# Editing an antibody Fv against a NIPSNAP domain protein

The target was a NIPSNAP domain-containing protein from Actinomycetota, possibly a single domain of a longer chain. Its binding site was mostly helical, bordered by strands, and mixed charged side chains with aromatic and aliphatic ones.

Target sequence: MILEVRTYRLKPGTSGEFLRVMREESVPLLERAGLRVVDFGRSLVAEDGHEEAYLIRAFGSLEEHERQEREFYGSEAWLTGPREAIVSRIESYHTIVMEASEEAVKALGQR

Starting Fv: VH: QITLKESGPTLVKPTQTLTLTCTVSGFSLLLYEVHWIRQPPGKALEWLGVISREGYTDYNAAFMSRLTITKDNSKNQVVLTMNNMDPVDTATYYCARFDILFIVLEYWGQGTLVTVSS VL: DIQMTQSPSSLSASVGDRVTITCKASQDTYNPVAWYQQKPGKAPKLLIYDVKRRATGVPDRFSGSGYGTDFTFTISSLQPEDIATYFCQQSSVEPFTFGQGTKLEIK

A model of the two together, with the target as the first chain:
Amino acid sequence: MILEVRTYRLKPGTSGEFLRVMREESVPLLERAGLRVVDFGRSLVAEDGHEEAYLIRAFGSLEEHERQEREFYGSEAWLTGPREAIVSRIESYHTIVMEASEEAVKALGQR
Amino acid sequence: QITLKESGPTLVKPTQTLTLTCTVSGFSLLLYEVHWIRQPPGKALEWLGVISREGYTDYNAAFMSRLTITKDNSKNQVVLTMNNMDPVDTATYYCARFDILFIVLEYWGQGTLVTVSS
Amino acid sequence: DIQMTQSPSSLSASVGDRVTITCKASQDTYNPVAWYQQKPGKAPKLLIYDVKRRATGVPDRFSGSGYGTDFTFTISSLQPEDIATYFCQQSSVEPFTFGQGTKLEIK
Repeated sequence: MILEVRTYRLKPGTSGEFLRVMREESVPLLERAGLRVVDFGRSLVAEDGHEEAYLIRAFGSLEEHERQEREFYGSEAWLTGPREAIVSRIESYHTIVMEASEEAVKALGQR
Repeated sequence: QITLKESGPTLVKPTQTLTLTCTVSGFSLLLYEVHWIRQPPGKALEWLGVISREGYTDYNAAFMSRLTITKDNSKNQVVLTMNNMDPVDTATYYCARFDILFIVLEYWGQGTLVTVSS
Repeated sequence: DIQMTQSPSSLSASVGDRVTITCKASQDTYNPVAWYQQKPGKAPKLLIYDVKRRATGVPDRFSGSGYGTDFTFTISSLQPEDIATYFCQQSSVEPFTFGQGTKLEIK
């Protein structure tokens, strides 16, 4: 299986609301759509005073990753729901994708 | 640094097949789809088509009968093939990366001018 | 297909002027409208996405607004380096479509 780690550099002063919307709106919506959220949160360290956050998701394969991303981010529920609140607070983001065992993913999510 | 660079012939004769290669760097074709767009001299940009991360294609209906987009993920290359070129196909051809989160063609190649004449 | 009709086709203004360019879609785009700057011989450069969001590193003098089918791009105080062609683009429905462009000159 694969693990996606996405990091966000947020606009100044927005991390509290970004994380609230992520927790209360985006993550529930992702999970209802069948996407597996492993973890999300704020970076414990800030470089150069920047506010940063992360989202970790798991997928069965790269093919499943594209399908789920396309279906979710193209969905009316996302487009008319939390998208504006999330995307408007992102200055930039970066994504890495790696292989992981089911056991490793479960352990990461229990922290 | 995210880059895209178009390469291929700059002169093509009418009826010949054009082949252009987009070489990407700083991102993976397994995470981002790439689109092809052209601009005839002094005219508006025209969207040609897209190849998805999984390799599915969608083409502008105006070009789909002569257009093929393929890719090689391991070589970081996306290839545009257009058959039966005509002088009206003279244009600068661009490849661009689409961002699904921002819903925008954020990064563009420098473009390559292709002239179709005998 | 969604047609993007842009006006004016050309515009001449002085340094410091406010410049406004409009774009009209043939049907509702449901937001994803972008604005690009293109200098001669160069690739388009993204300035505005999602109607009103400035791309990273884009100066504050550039802004966008609009709703439904009517979109506006504004340069609040024209600078000499802003000489270019500007155009809108919708990315709501494939094929993606572009305005024909506005050529901006300094008089």

Residues are numbered sequentially along each chain, without an antibody numbering scheme. Binder residues are marked VH or VL. All structures were modeled, and every binding outcome was a prediction drawn from those models rather than a measurement.

In the starting complex, CDR-H2 lay against the target helix carrying Glu63, Glu66 and Glu69. CDR-H3 covered target Tyr73, Val87, Ile90 and Tyr93, while CDR-L2 met target Arg83 and Glu84. Each variant was built on the running best, initially the starting Fv, and compared with it.

## Variant 1: VH Glu54→Gln

VH Glu54→Gln, in CDR-H2, was predicted to be beneficial and became the running best. The glutamate had held a negative charge close to target Glu63 and Glu66. Glutamine, similar in shape but uncharged, kept the packing on both and the backbone hydrogen bond to Glu66, and also reached target Leu62. Nearby, VH Tyr56 gained a hydrogen bond to target Glu63. Relief of repulsion and a better fit probably both contributed.

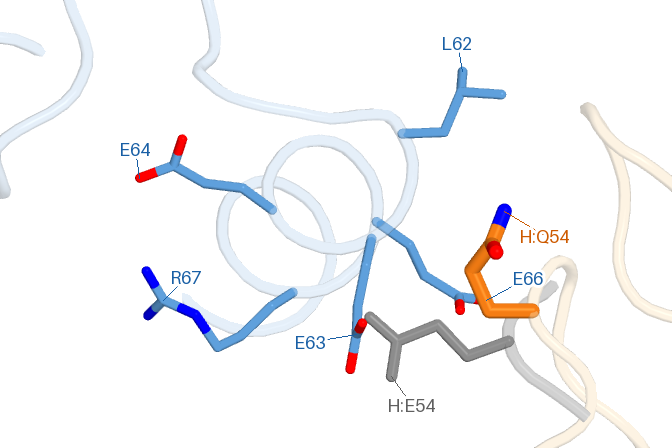
VH Glu54→Gln, with the old side chain in gray, the new one in orange, and target residues including Leu62, Glu63 and Glu66 in blue. Here and below, any dashes link polar atoms that lie close in one sampled model; the text counts only contacts that most of the models share.

## Variant 2: VL Ser92→Leu

In CDR-L3, VL Ser92→Leu was predicted to be beneficial and was carried forward with VH Gln54. Serine had made no lasting contact with the target, whereas leucine rested against target Leu79. The larger, nonpolar side chain likely helped by shielding hydrophobic surface from water.

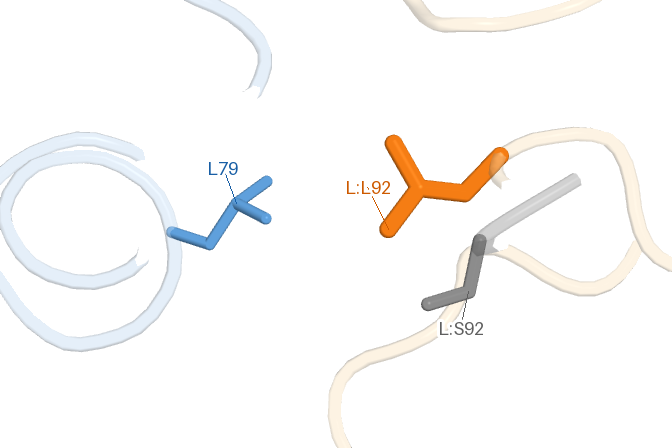
VL Ser92→Leu beside target Leu79.

## Variant 3: VL Arg53→Lys

The CDR-L2 edit VL Arg53→Lys was predicted to be deleterious, so arginine stayed. Both residues formed a salt bridge with target Glu84 and lay against target Ser88, but lysine also brought its positive charge close to target Arg83. That repulsion may have carried a cost in this particular design.

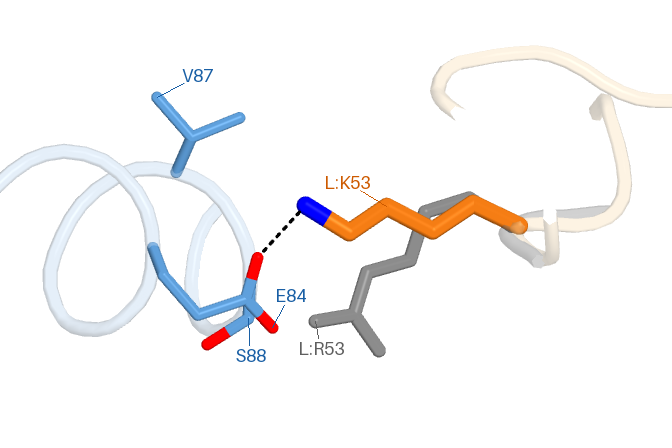
VL Arg53→Lys with target Glu84, Val87 and Ser88.

## Variant 4: VH Gln54→Arg

VH Gln54→Arg was predicted to be strongly deleterious and was dropped. Arginine retained glutamine's contacts with target Glu63 and Glu66, but lost the packing on target Leu62 and formed no salt bridge with either acid. Since glutamine outranked both glutamate and arginine, this CDR-H2 position seemed to suit an uncharged side chain of moderate size. Opposite charges need suitable geometry to pair.

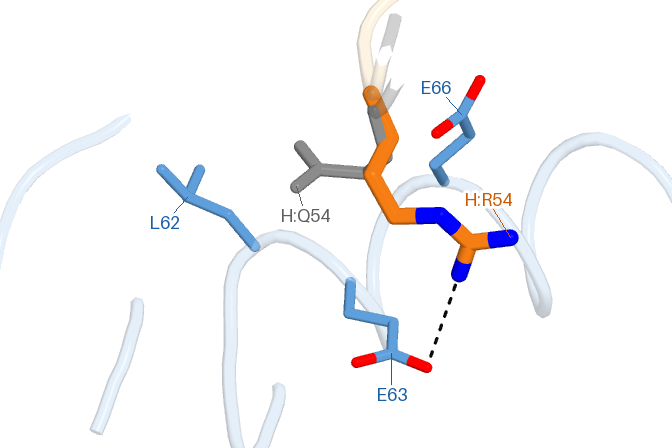
VH Gln54→Arg with target Leu62, Glu63 and Glu66.

## Variant 5: VH Leu101→Asn

A strongly deleterious effect was predicted for VH Leu101→Asn, in CDR-H3, and leucine was kept. It had nestled against target Tyr73, Val87 and Tyr93. Asparagine hydrogen-bonded to target Arg6 and Tyr93 but gave up the packing on Tyr73 and Val87. Elsewhere, VH Arg53 left target His65 and gained a salt bridge with target Glu66. The new polar bonds probably could not repay the loss of hydrophobic contact and the cost of stripping water from an amide.

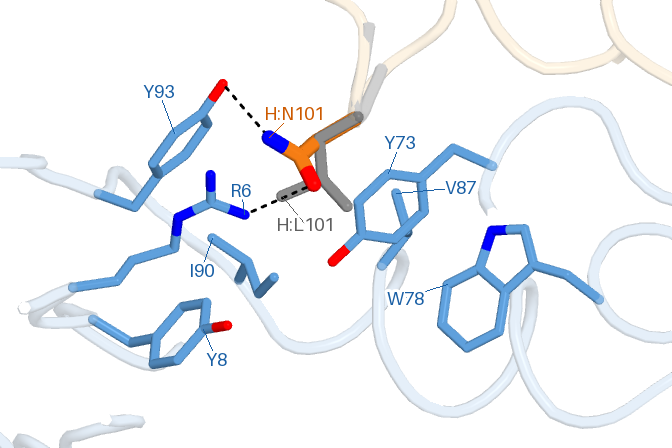
VH Leu101→Asn among target residues including Arg6, Tyr73, Val87 and Tyr93.

## Variant 6: VL Pro32→Leu

VL Pro32→Leu, in CDR-L1, was predicted to be beneficial and joined VH Gln54 and VL Leu92 in the running best. Proline had no stable target contact, while leucine packed against target Leu79, and neighboring VL Tyr30 gained a hydrogen bond to target Glu76. Farther away, VH Arg53 traded its contacts with target His65 for a salt bridge with Glu66, and VL Lys52 lost a salt bridge with target Glu84. Covering Leu79 was a plausible source of the gain, although removing proline may also have let the loop settle differently.

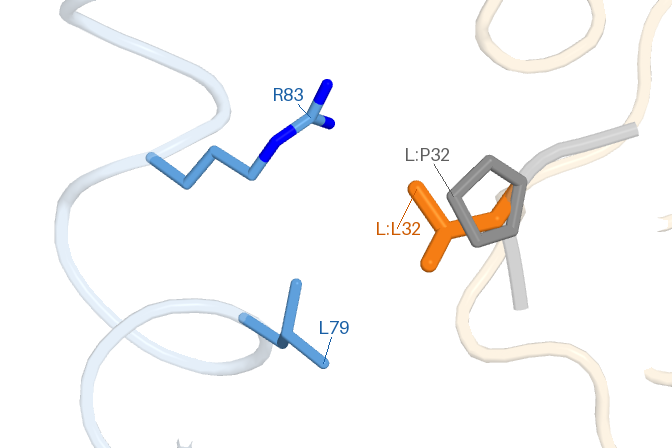
VL Pro32→Leu with target Leu79 and Arg83.

## Variant 7: VL Tyr30→Met

The prediction for VL Tyr30→Met was neutral, leaving the running best unchanged. Methionine preserved this CDR-L1 position's packing on target Glu76 and Leu79 but lacked tyrosine's hydrogen bond to Glu76. VH Ile100 also lost contact with target Tyr73. Neither lost interaction appeared essential.

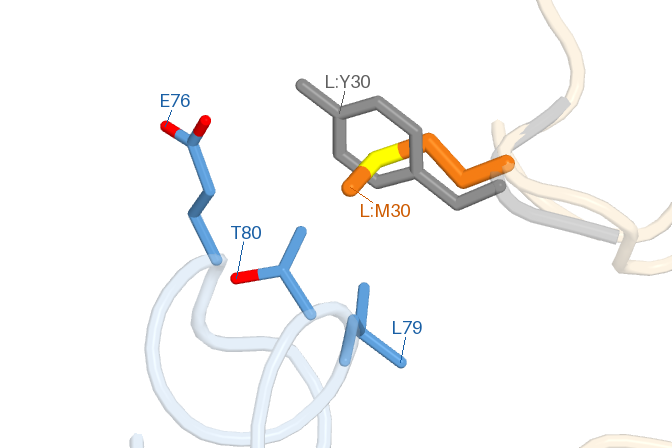
VL Tyr30→Met with target Glu76, Leu79 and Thr80.

## Variant 8: VH Arg53→Ser

In CDR-H2, VH Arg53→Ser was predicted to be neutral and was not adopted. Arginine had formed salt bridges with target Glu66 and Glu69. Serine lost these, but kept the backbone hydrogen bond to Glu66 and added one from its side chain. VH Glu33 also no longer sat close to the like charge of target Glu66. These changes may have balanced out, particularly as salt bridges exposed to water often contribute little net energy.

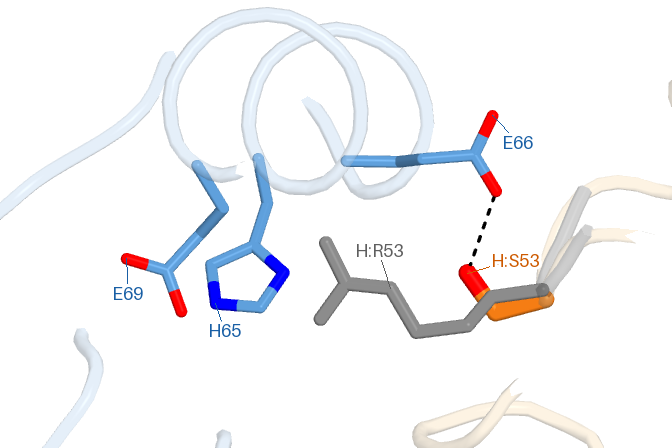
VH Arg53→Ser with target His65, Glu66 and Glu69.

## Variant 9: VH Leu31→Asn

VH Leu31→Asn, in CDR-H1, was predicted to be neutral, so leucine remained. In the running best it only grazed target His65, Thr95 and Val97, and asparagine merely brushed Thr95. Packing of VH Gln54 on target Glu63 and of VH Ile100 on target Tyr73 also lapsed. The same substitution had been costly at VH position 101, probably because that leucine was far more closely engaged.

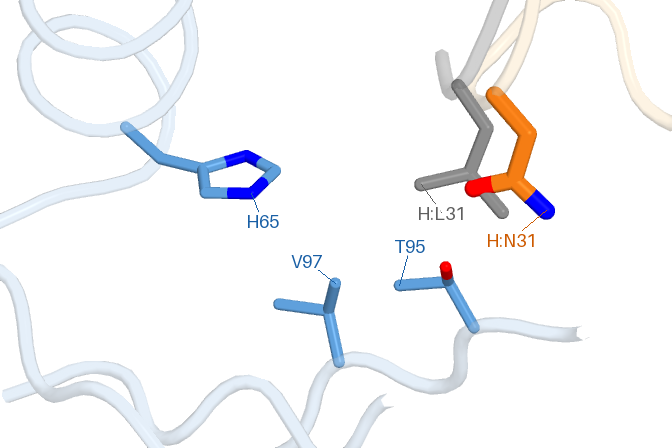
VH Leu31→Asn with target His65, Thr95 and Val97.

## Variant 10: VH Tyr56→His

A neutral outcome was predicted for VH Tyr56→His, and the running best stood. Histidine reproduced tyrosine's hydrogen bond from CDR-H2 to target Glu63, consistent with one polar ring standing in for another.

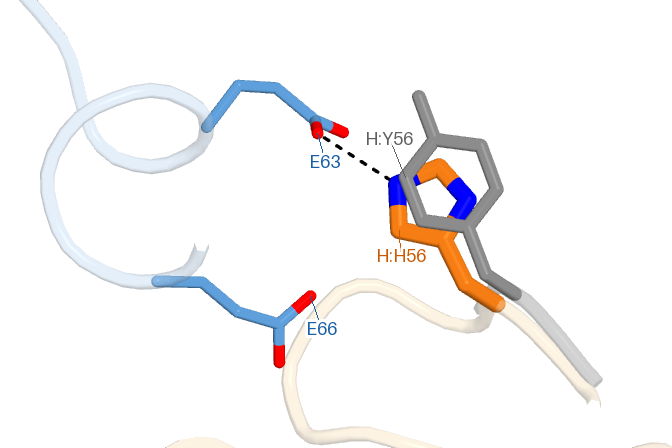
VH Tyr56→His with target Glu63 and Glu66.

## Variant 11: VH Ile100→Arg

The CDR-H3 edit VH Ile100→Arg was predicted to be strongly deleterious and was discarded. Isoleucine had lain against target Glu69, Arg70 and Tyr73. Arginine still touched Arg70 and Tyr73, but set its positive charge beside that of Arg70, and VH Leu101 lost its backbone hydrogen bond to target Arg83. Repulsion and a disturbed loop likely outweighed the new links from VH Arg53 to the backbone of target His65 and from VL Lys52 to target Glu84.

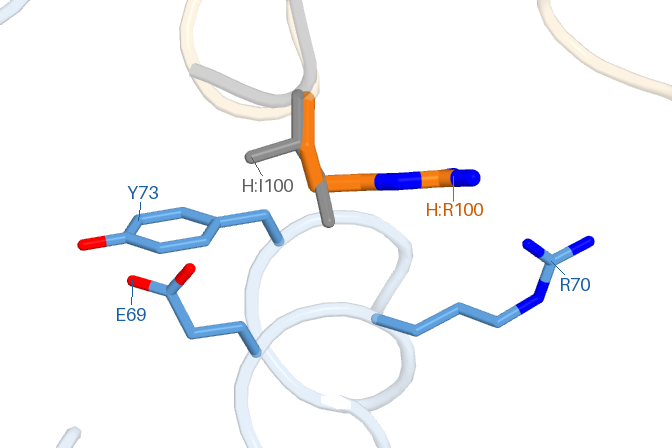
VH Ile100→Arg with target Glu69, Arg70 and Tyr73.

## Variant 12: VL Asp50→Tyr

For VL Asp50→Tyr, in CDR-L2, the predicted effect was strongly deleterious, and aspartate was retained. Its salt bridge with target Arg83 gave way to tyrosine packing on target Arg83 and Glu84, while VH Ile103 lost its own contact with Arg83. The bulky ring probably both deprived that arginine of a countercharge and upset its fit against CDR-H3.

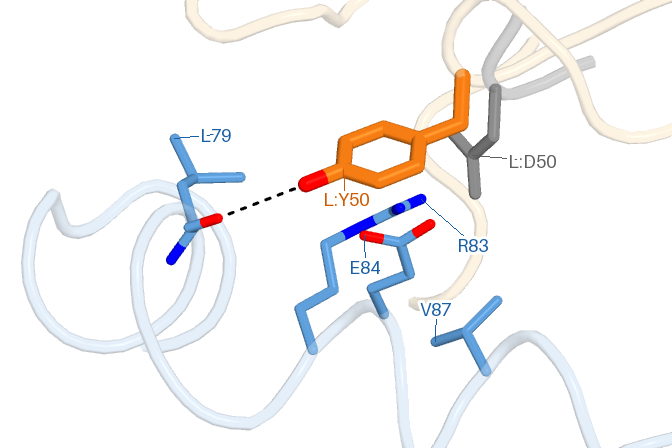
VL Asp50→Tyr with target Leu79, Arg83, Glu84 and Val87.

## Variant 13: VH Glu33→Tyr

VH Glu33→Tyr, in CDR-H1, was predicted to be neutral and was not carried forward. Glutamate had paired with target Arg70 while sitting near the like charge of target Glu66. Tyrosine replaced both interactions with a hydrogen bond to Glu66. Packing was also lost between VH Gln54 and target Glu63, and between VH Ile100 and target Arg70 and Tyr73. The new bond and reduced repulsion may have offset those losses.

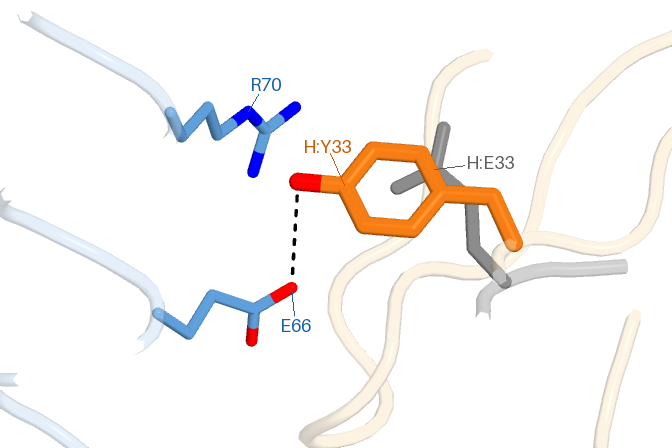
VH Glu33→Tyr with target Glu66 and Arg70.

## Variant 14: VL Tyr30→Leu

With VL Tyr30→Leu, the prediction was neutral and tyrosine stayed. Leucine gave up the contacts with target Glu76, kept target Leu79 and reached Thr80, while VH Ile100 slipped away from target Glu69 and Tyr73. Tyrosine, methionine and leucine all touched Leu79 and fared alike, suggesting that several sizable hydrophobic side chains could serve here.

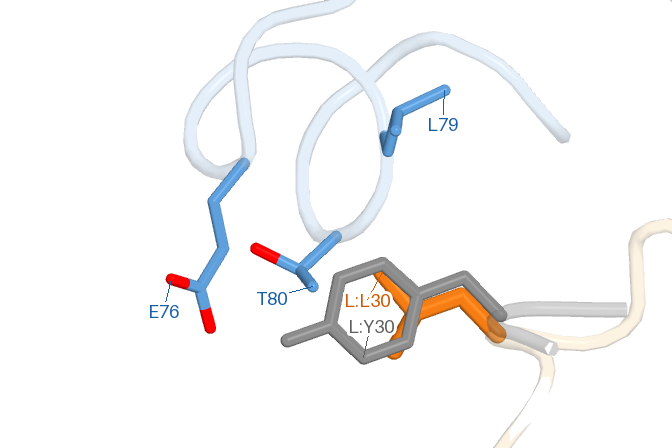
VL Tyr30→Leu with target Glu76, Leu79 and Thr80.

## Variant 15: VL Arg53→Lys

Repeated on the running best that now carried VL Leu32, VL Arg53→Lys was predicted to be neutral and was not kept. Lysine again preserved the salt bridge with target Glu84 and the packing on Ser88 while approaching target Arg83. In addition, VL Asp50 came near the like charge of target Glu84. These contacts did not explain why the earlier penalty disappeared, so repulsion from Arg83 was at most a context-dependent cost.

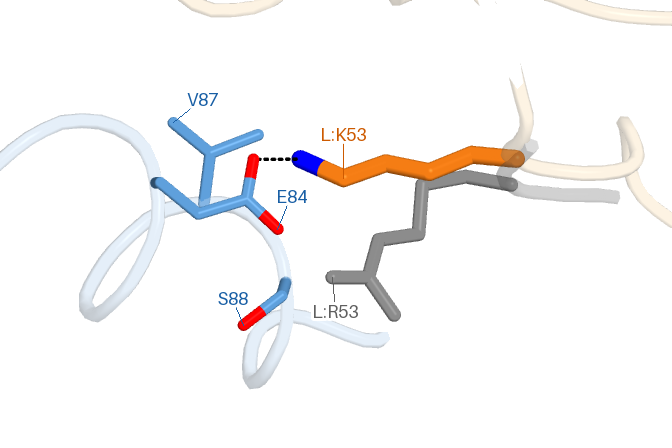
VL Arg53→Lys beside target Glu84, Val87 and Ser88.

## Variant 16: VH Tyr56→Asn

VH Tyr56→Asn was predicted to be neutral and left the running best in place. Asparagine hydrogen-bonded to target Glu66, whereas tyrosine had bonded to Glu63. Together with the histidine variant, this suggested that a polar group near these acids sufficed, with or without a ring.

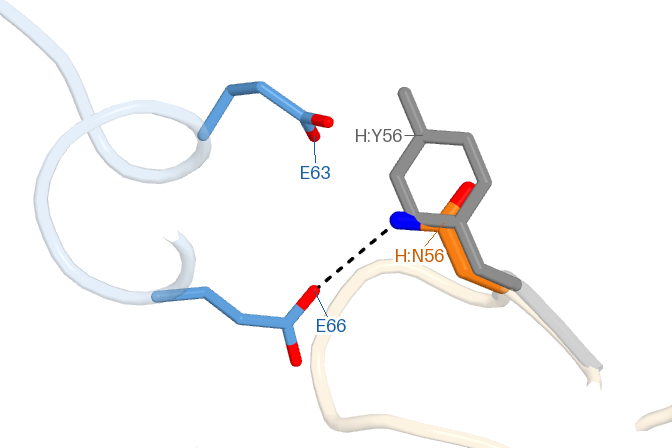
VH Tyr56→Asn with target Glu63 and Glu66.

## The design carrying VH Glu54→Gln, VL Ser92→Leu and VL Pro32→Leu

Variant 6 was the overall best. It was predicted to bind far better than the starting Fv, and its interface was modeled with confidence.

Final Fv: VH: QITLKESGPTLVKPTQTLTLTCTVSGFSLLLYEVHWIRQPPGKALEWLGVISRQGYTDYNAAFMSRLTITKDNSKNQVVLTMNNMDPVDTATYYCARFDILFIVLEYWGQGTLVTVSS VL: DIQMTQSPSSLSASVGDRVTITCKASQDTYNLVAWYQQKPGKAPKLLIYDVKRRATGVPDRFSGSGYGTDFTFTISSLQPEDIATYFCQQSLVEPFTFGQGTKLEIK

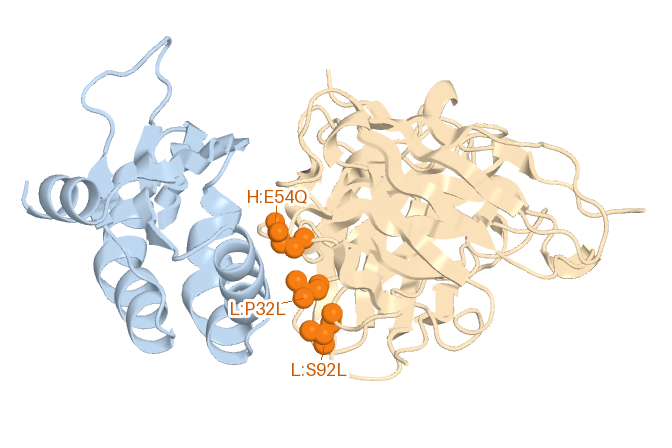
The final complex, with the target in pale blue, the binder in pale orange, and the side chains of VH Gln54, VL Leu32 and VL Leu92 as orange spheres.

## What this target wanted from a binder

The predictions favored a hydrophobic CDR-H3, with VH Ile100 and Leu101 against the target surface around Tyr73, Val87 and Tyr93. VH Phe102 shared that patch, though it was never edited. They also favored a small acid at VL position 50 to pair with target Arg83, and arginine was the safer choice at VL position 53, facing target Glu84.

Predicted gains came from uncharged glutamine at VH position 54, beside the acidic helix, and from leucines at VL positions 32 and 92, near target Leu79. VL Leu92 touched Leu79 when introduced but was not among the final model's steady contacts, so its lasting role was less certain. VH positions 31, 33, 53 and 56 and VL position 30 tolerated the replacements tried.

The predictions most strongly disfavored arginine at VH position 54 or 100, a small polar residue in place of VH Leu101, and an aromatic ring in place of VL Asp50.